Student: Which surface of the target does the binder cover?

Tutor: The target is the chemotaxis protein CheW from Zooshikella. The binder, a nanobody, covers a patch of strands and neighbouring loops that mixes acidic and hydrophobic side chains. All structures and outcomes here are computed predictions, not measurements.

Student: Here is the target sequence: MDKQYLCFHLNGEYFVHSVSSIREVMPYLEPTPVPGSPDIVEGVLNIRGNVVSIISAQKLFNLNKSQTSVDSCIIIFDSQSDLYGLSVDAVDEIVTFNQSKMHVSEAENDLSKSPFIRGTVKHSKGLLIIVDFMNLLVIEQNTLRGG

And the starting nanobody, our initial lead: QVQLQESGGGLVAAGGSLRLSCAASGNTRSIQTMGWYRQAPGKERELVASITRLGSTNYADSVKGRFTISRDNAKNTVYLAMASLKPEDTAVYYCAALGFKLIPPEDLKEEDYDYWGQGTQVTVSS

Predicted complex (target, then binder):
Amino acid sequence: MDKQYLCFHLNGEYFVHSVSSIREVMPYLEPTPVPGSPDIVEGVLNIRGNVVSIISAQKLFNLNKSQTSVDSCIIIFDSQSDLYGLSVDAVDEIVTFNQSKMHVSEAENDLSKSPFIRGTVKHSKGLLIIVDFMNLLVIEQNTLRGG
Amino acid sequence: QVQLQESGGGLVAAGGSLRLSCAASGNTRSIQTMGWYRQAPGKERELVASITRLGSTNYADSVKGRFTISRDNAKNTVYLAMASLKPEDTAVYYCAALGFKLIPPEDLKEEDYDYWGQGTQVTVSS
Repeated sequence: MDKQYLCFHLNGEYFVHSVSSIREVMPYLEPTPVPGSPDIVEGVLNIRGNVVSIISAQKLFNLNKSQTSVDSCIIIFDSQSDLYGLSVDAVDEIVTFNQSKMHVSEAENDLSKSPFIRGTVKHSKGLLIIVDFMNLLVIEQNTLRGG
Repeated sequence: QVQLQESGGGLVAAGGSLRLSCAASGNTRSIQTMGWYRQAPGKERELVASITRLGSTNYADSVKGRFTISRDNAKNTVYLAMASLKPEDTAVYYCAALGFKLIPPEDLKEEDYDYWGQGTQVTVSS
């Protein structure tokens, strides 16, 4: 069954996430810092009346920074009744592929350092890393407020 | 705000080749799919070719095998290599770019493109 994914990149690596939980993509805006928040939380933005926490994808994946934020975008996820944002280096495009083409990341899954990685898929541009951030809001809430 | 600048048009004999370029400037981080459209006198504007940031291409049937679209993301420039040109390829060629929209490439329509160049004339003589 073919599914649609949003492709974005961080530090030269390409990632895809199912579009079903994505509300929108917007150009990066500097979030307002929240004192006491975890390092991965850049701050909050007011997006059409909603206060939305903005999480740095680079920090979430423990990537070594190699860039400026000039091309940065924010992906807004809608997790049931909650919104959060993920800042990324760039948003690329929507890609469609069958899950049968996905390779479960067995080496990474064996000793996975990130609970969000689900596997990889080969694309004309190279390897796309499949991620699922649906639990990210729960993790962020437990870190900030103990949800 | 994105500005598109086409170059490379001109007069060429049938069977000849041309290479069009389109450089984007301004807030280029918002650009996703880029493409070429053309409009011959008295005809509707039509897609020639498009290319995504990941390099996936789409071509009109009338140009498959003769035209090649390519893209240099570092230079924010899209190219159209046109070979085996025919008189029916005579048209004004427009560069187009898609901004911040969640549109699958297969569903992308002409009206979805946000930015357009002024066009460059290609004339193929018999």

Numbering runs sequentially along each chain, with no antibody scheme. The first candidate combines Ser56Leu in CDR2 and Pro104Leu in CDR3. Ser56 grazes the target's His123 and Ser124, while Pro104 rests on its Ile94. How do these replacements change predicted affinity?

Tutor: They probably lower it, and no reliable pose emerges. Losing proline's rigidity could loosen CDR3, but either replacement might be responsible.

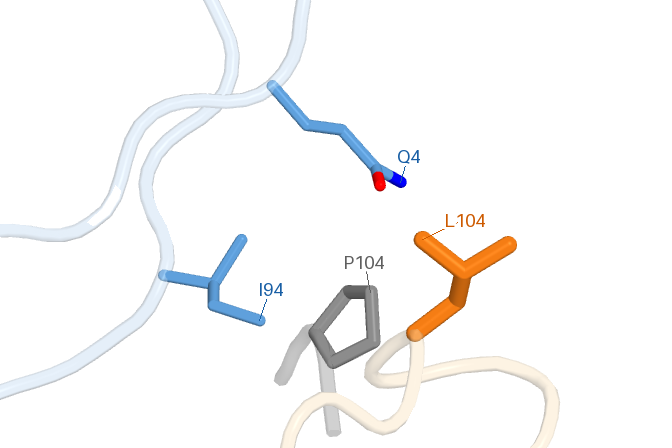
Pro104Leu overlaid on the earlier pose near Gln4 and Ile94, with the old side chain gray, the new one orange and target residues blue. Each close-up shows one of several predicted models, with close polar atoms joined by dashes; a bond that most other predictions lack is treated as absent in the text.

Student: In CDR1, Arg29 lies against the target's Asp71. Does the Arg29Asn variant bind more tightly than the current lead?

Tutor: Yes, it is predicted to, and it becomes the lead. Asn29 still touches Asp71. Arginine makes no salt bridge there, so a shorter polar side chain may provide the contact with less flexibility to lose.

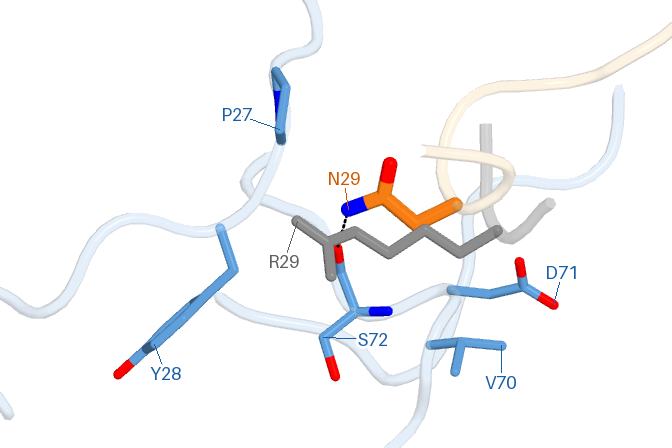
Arg29Asn with the target's Pro27, Tyr28, Val70, Asp71 and Ser72.

Student: Gly99 in CDR3 has no lasting contact with the target. Suppose Gly99Pro is introduced. What happens?

Tutor: Predicted binding weakens sharply, with no dependable pose. Glycine allows backbone angles that proline forbids, and the loop may need them to position its next residue, Phe100.

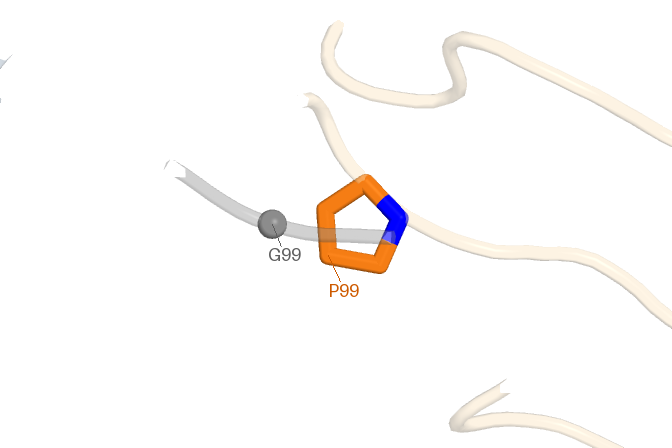
Gly99Pro, with no target residue near enough to draw.

Student: Its neighbour Leu98 also makes no steady contact. Does modelled binding rise after Leu98Met?

Tutor: No, it falls steeply, and the binder's placement becomes uncertain. Contacts don't explain this, though the residue may influence how CDR3 sits.

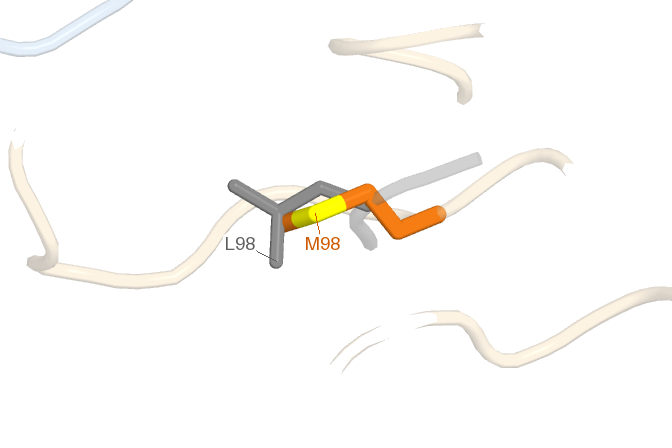
Leu98Met, with no target residue within drawing range.

Student: Thr52 in CDR2 touches and hydrogen-bonds to the target's Glu93. Is the Thr52His candidate's binding expected to be stronger or weaker?

Tutor: Much weaker, without a trustworthy pose. The ring is probably too bulky to reproduce the bond made by threonine's hydroxyl.

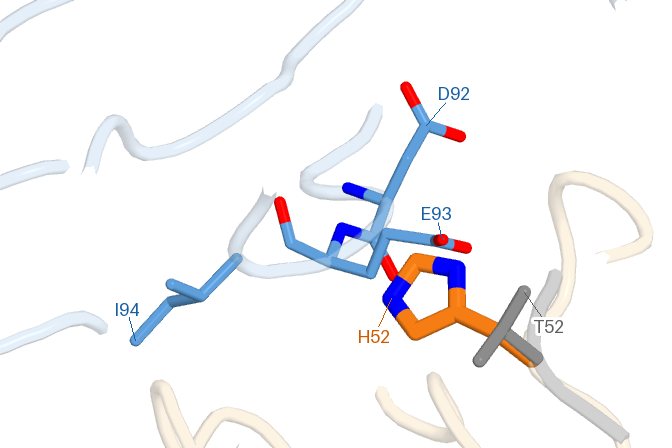
Thr52His overlaid on the earlier pose beside the target's Asp92, Glu93 and Ile94.

Student: Phe100 in CDR3 nestles against the target's Val25, Met26, Pro27 and Cys73. How does Phe100Arg change predicted affinity?

Tutor: It probably lowers it greatly, and no convincing pose remains. That patch is nonpolar, so it likely suits a phenyl ring far better than a charged group that needs water or a partner.

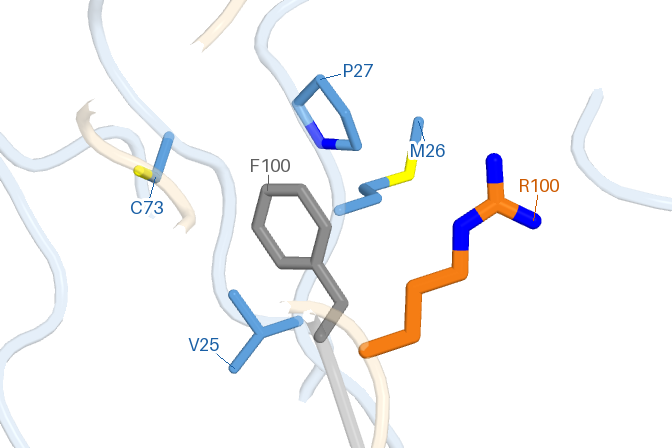
Phe100Arg with the target's Val25, Met26, Pro27 and Cys73.

Student: Another candidate pairs Phe100Trp, on that same patch, with Asn29Arg, next to the target's Asp71. Does it bind more tightly than the current lead?

Tutor: No, far less tightly in the prediction. Arg29 touches the target's Val70 and hydrogen-bonds to its backbone. Trp100 keeps Val25 and reaches Val91 but leaves Met26, Pro27 and Cys73. The binder's Leu54 also slips off the target's Cys7 and His123. The larger ring may fit poorly, but arginine has already fared worse at 29, so the blame cannot be divided.

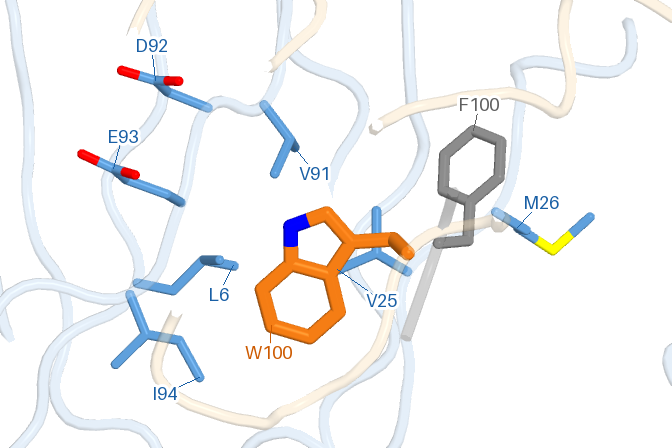
Phe100Trp among target residues including Leu6, Val25, Met26 and Val91.

Student: Leu54 in CDR2 contacts the target's Cys7, Tyr14, Glu93, His123 and Lys125, and makes a backbone hydrogen bond to Glu93. Suppose we introduce Leu54Asn?

Tutor: Binding would probably weaken a great deal, and the pose is unresolved. Asparagine is similar in size but polar, which suggests that leucine's hydrophobic packing matters here.

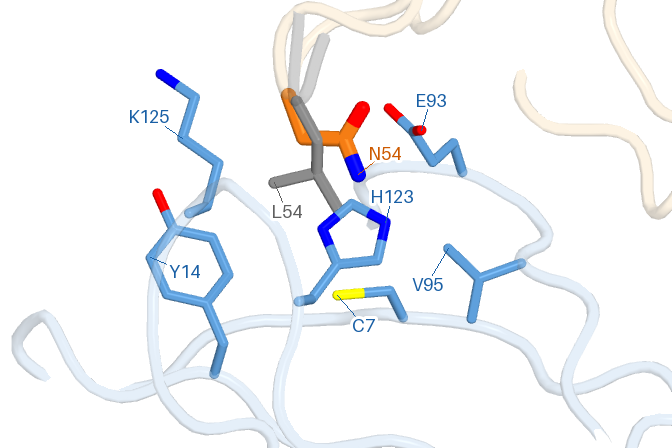
Leu54Asn overlaid on the earlier pose, with the target's Cys7, Tyr14, Glu93, Val95, His123 and Lys125.

Student: Now take Gln32His in CDR1 with Tyr113Trp in CDR3. Gln32 only brushes the target's Asp92 and Glu93, and Tyr113 has no stable contact. Does predicted binding rise?

Tutor: Yes, it rises, and this candidate takes the lead. The pose shifts. His32 sits against the target's Val91 and Asp92 and hydrogen-bonds to the Asp92 backbone. The binder's Thr52 switches its bond from Glu93 to Asp92, Leu54 gains Ala90 and Asp92, and Asn29 leaves Asp71. Trp113 makes no steady contact. Histidine may anchor the new arrangement, but this pair alone cannot establish that.

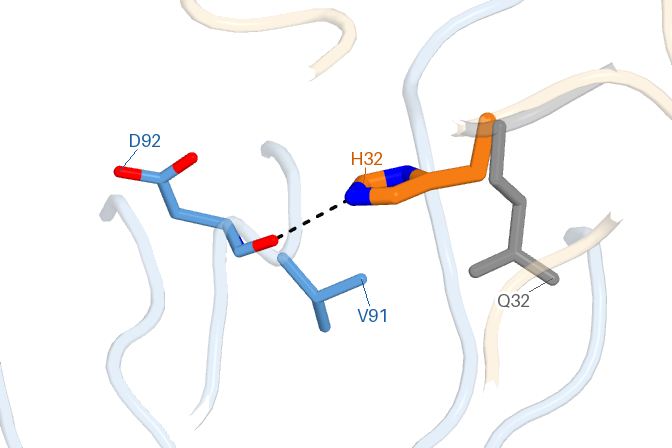
Gln32His beside the target's Val91 and Asp92, with the old binder overlaid on the new pose.

Student: Leu98 still has no regular contact with the target. With Leu98Met on this lead, is expected binding stronger or weaker?

Tutor: Stronger, so Met98 is carried forward. It makes no steady contact either, but His32 gains a hydrogen bond to the target's Val91 backbone, and the binder's Glu106 gains one to Thr96. The same replacement hurt badly before, so its effect is probably indirect and depends on the surrounding residues and pose.

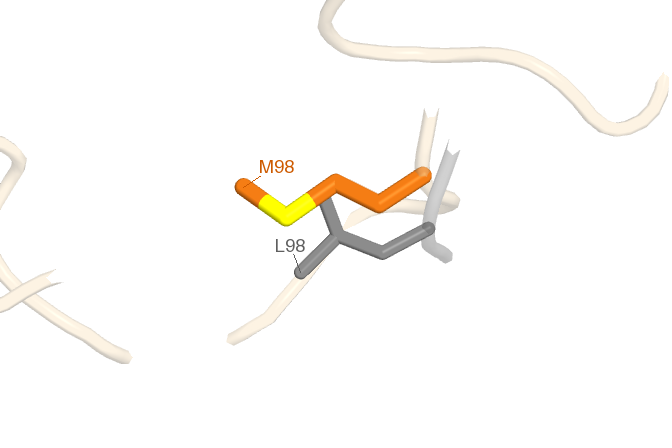
Leu98Met, with no target residue close enough to show.

Student: Arg53 in CDR2 now forms a salt bridge with the target's Asp71. How does Arg53Pro change predicted affinity?

Tutor: It probably lowers it drastically, leaving no credible pose. Proline removes the charge and restricts the backbone, and either could unseat the loop.

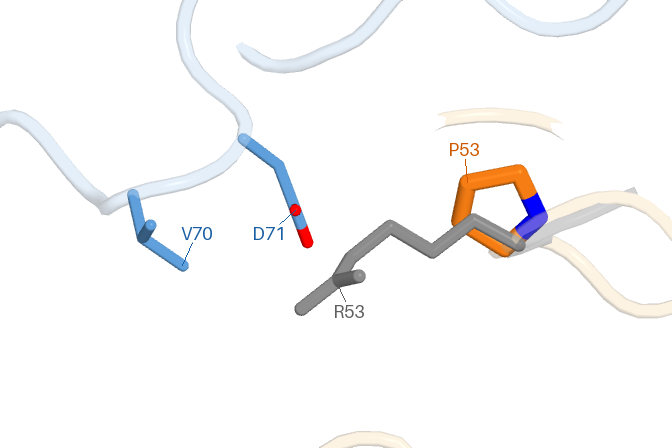
Arg53Pro near the target's Val70 and Asp71.

Student: Consider Asn29Asp with Leu102Ile. Asn29 now rests on the target's Val70. Leu102 in CDR3 skims Leu6, Ile94 and the stretch from Ile22 to Val25. Does this candidate bind more tightly than the current lead?

Tutor: No, its predicted binding is much weaker. Asp29 keeps Val70, and Ile102 packs against Val19, Glu24 and Ile94. The binder's Asn58 gains a hydrogen bond to Glu93, but Glu106 loses its bond to Thr96. A negative charge near Asp71 might be repelled, or isoleucine's branching might shift CDR3; the effects aren't separated.

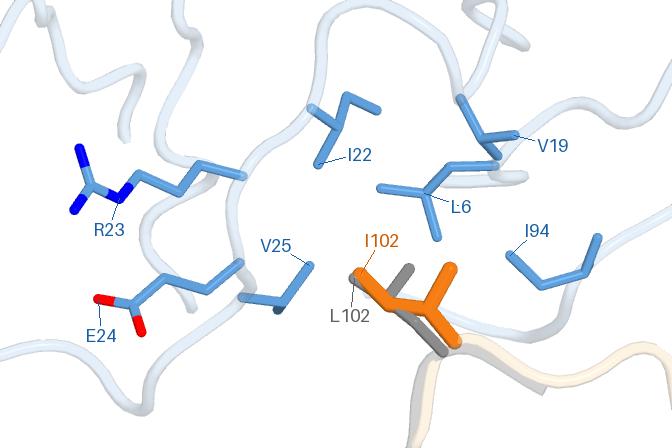
Leu102Ile among target residues including Val19, Glu24 and Ile94.

Student: Thr52 currently touches and hydrogen-bonds to the target's Asp92. Suppose Thr52Ile is introduced?

Tutor: Binding would probably weaken severely. Ile52 still touches Asp92 but has no hydroxyl to offer it. The binder's Ser56 also loses its hydrogen bond to Asp92, His32 stops packing there, and Asn29 leaves Val70. Threonine seems to support a wider polar network.

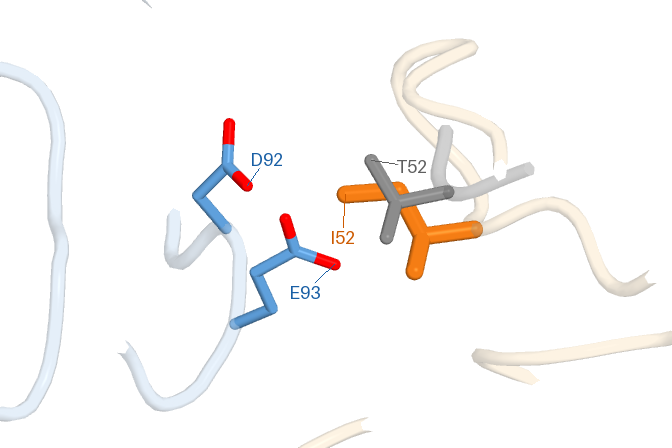
Thr52Ile with the target's Asp92 and Glu93.

Student: His32 packs against the target's Asp92 and bonds to the backbone of Val91 and Asp92. Does modelled binding rise after His32Gln?

Tutor: No, it falls. Glutamine keeps the backbone bonds but loses the packing, while the Asn29 contact with Val70 and the Glu106 bond to Thr96 disappear. This reversal isolates histidine's benefit in the current lead, probably from its ring's fit, though it leaves Trp113's role unknown.

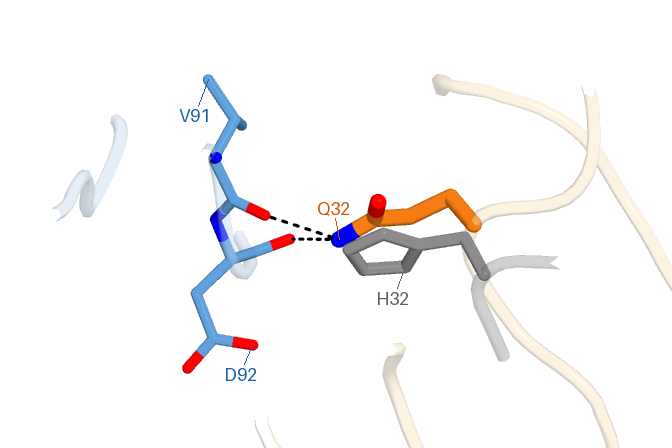
His32Gln beside the target's Val91 and Asp92.

Student: What about Thr52Leu, replacing the threonine bonded to the target's Asp92? Is predicted binding stronger or weaker?

Tutor: Weaker, though less so than with isoleucine. Leu52 lies against Glu93 instead, and the supporting contacts of Asn29, His32 and Ser56 are again lost. New packing of Leu54 on the target's His9, and of Phe100 on Glu93 and Ile94, may partly compensate. All the replacements at 52 are consistent with a need for a small side chain bearing a hydroxyl.

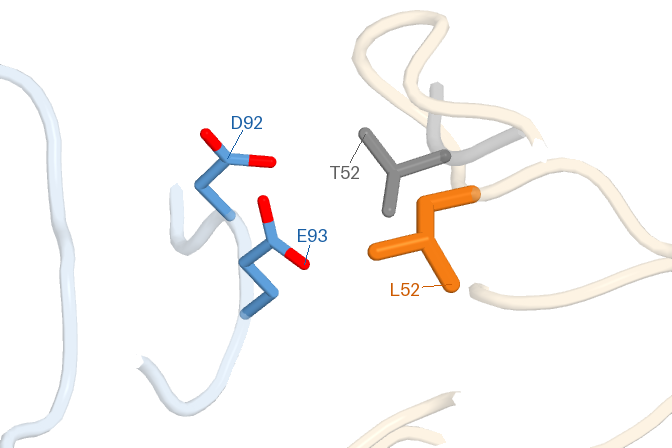
Thr52Leu with the target's Asp92 and Glu93.

Student: Which design comes out best overall?

Tutor: The one carrying Arg29Asn, Gln32His, Leu98Met and Tyr113Trp. It is predicted to bind far better than the start, with moderate confidence in its interface.

Its sequence is: QVQLQESGGGLVAAGGSLRLSCAASGNTNSIHTMGWYRQAPGKERELVASITRLGSTNYADSVKGRFTISRDNAKNTVYLAMASLKPEDTAVYYCAAMGFKLIPPEDLKEEDWDYWGQGTQVTVSS

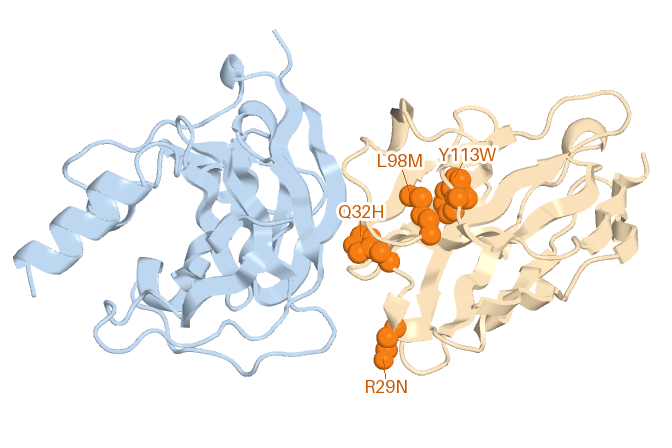
The final complex, with the target pale blue, the binder pale orange and side chains that differ from the start as orange spheres.

Student: So what does this target want from a binder?

Tutor: The predictions favor a polar network around the target's Asp92: histidine at binder position 32 bonding to the strand's backbone, with Thr52 and Ser56 also bonding to Asp92. Arg53 pairs with the target's Asp71, Asn29 rests on Val70, and Glu106 bonds to Thr96.

They also favor nonpolar packing around that network, with Leu54 on the target's Ala90 and Asp92, Phe100 on Leu6, Val25 and Val91, and Pro104 on Gln4 and Ile94. Met98 helps only in the later setting.

Avoid larger side chains at 52, proline at 53 or 99, and arginine at 29. Asparagine at 54 and arginine at 100 are also disfavored, although those results, like the one at 99, come from the earlier pose.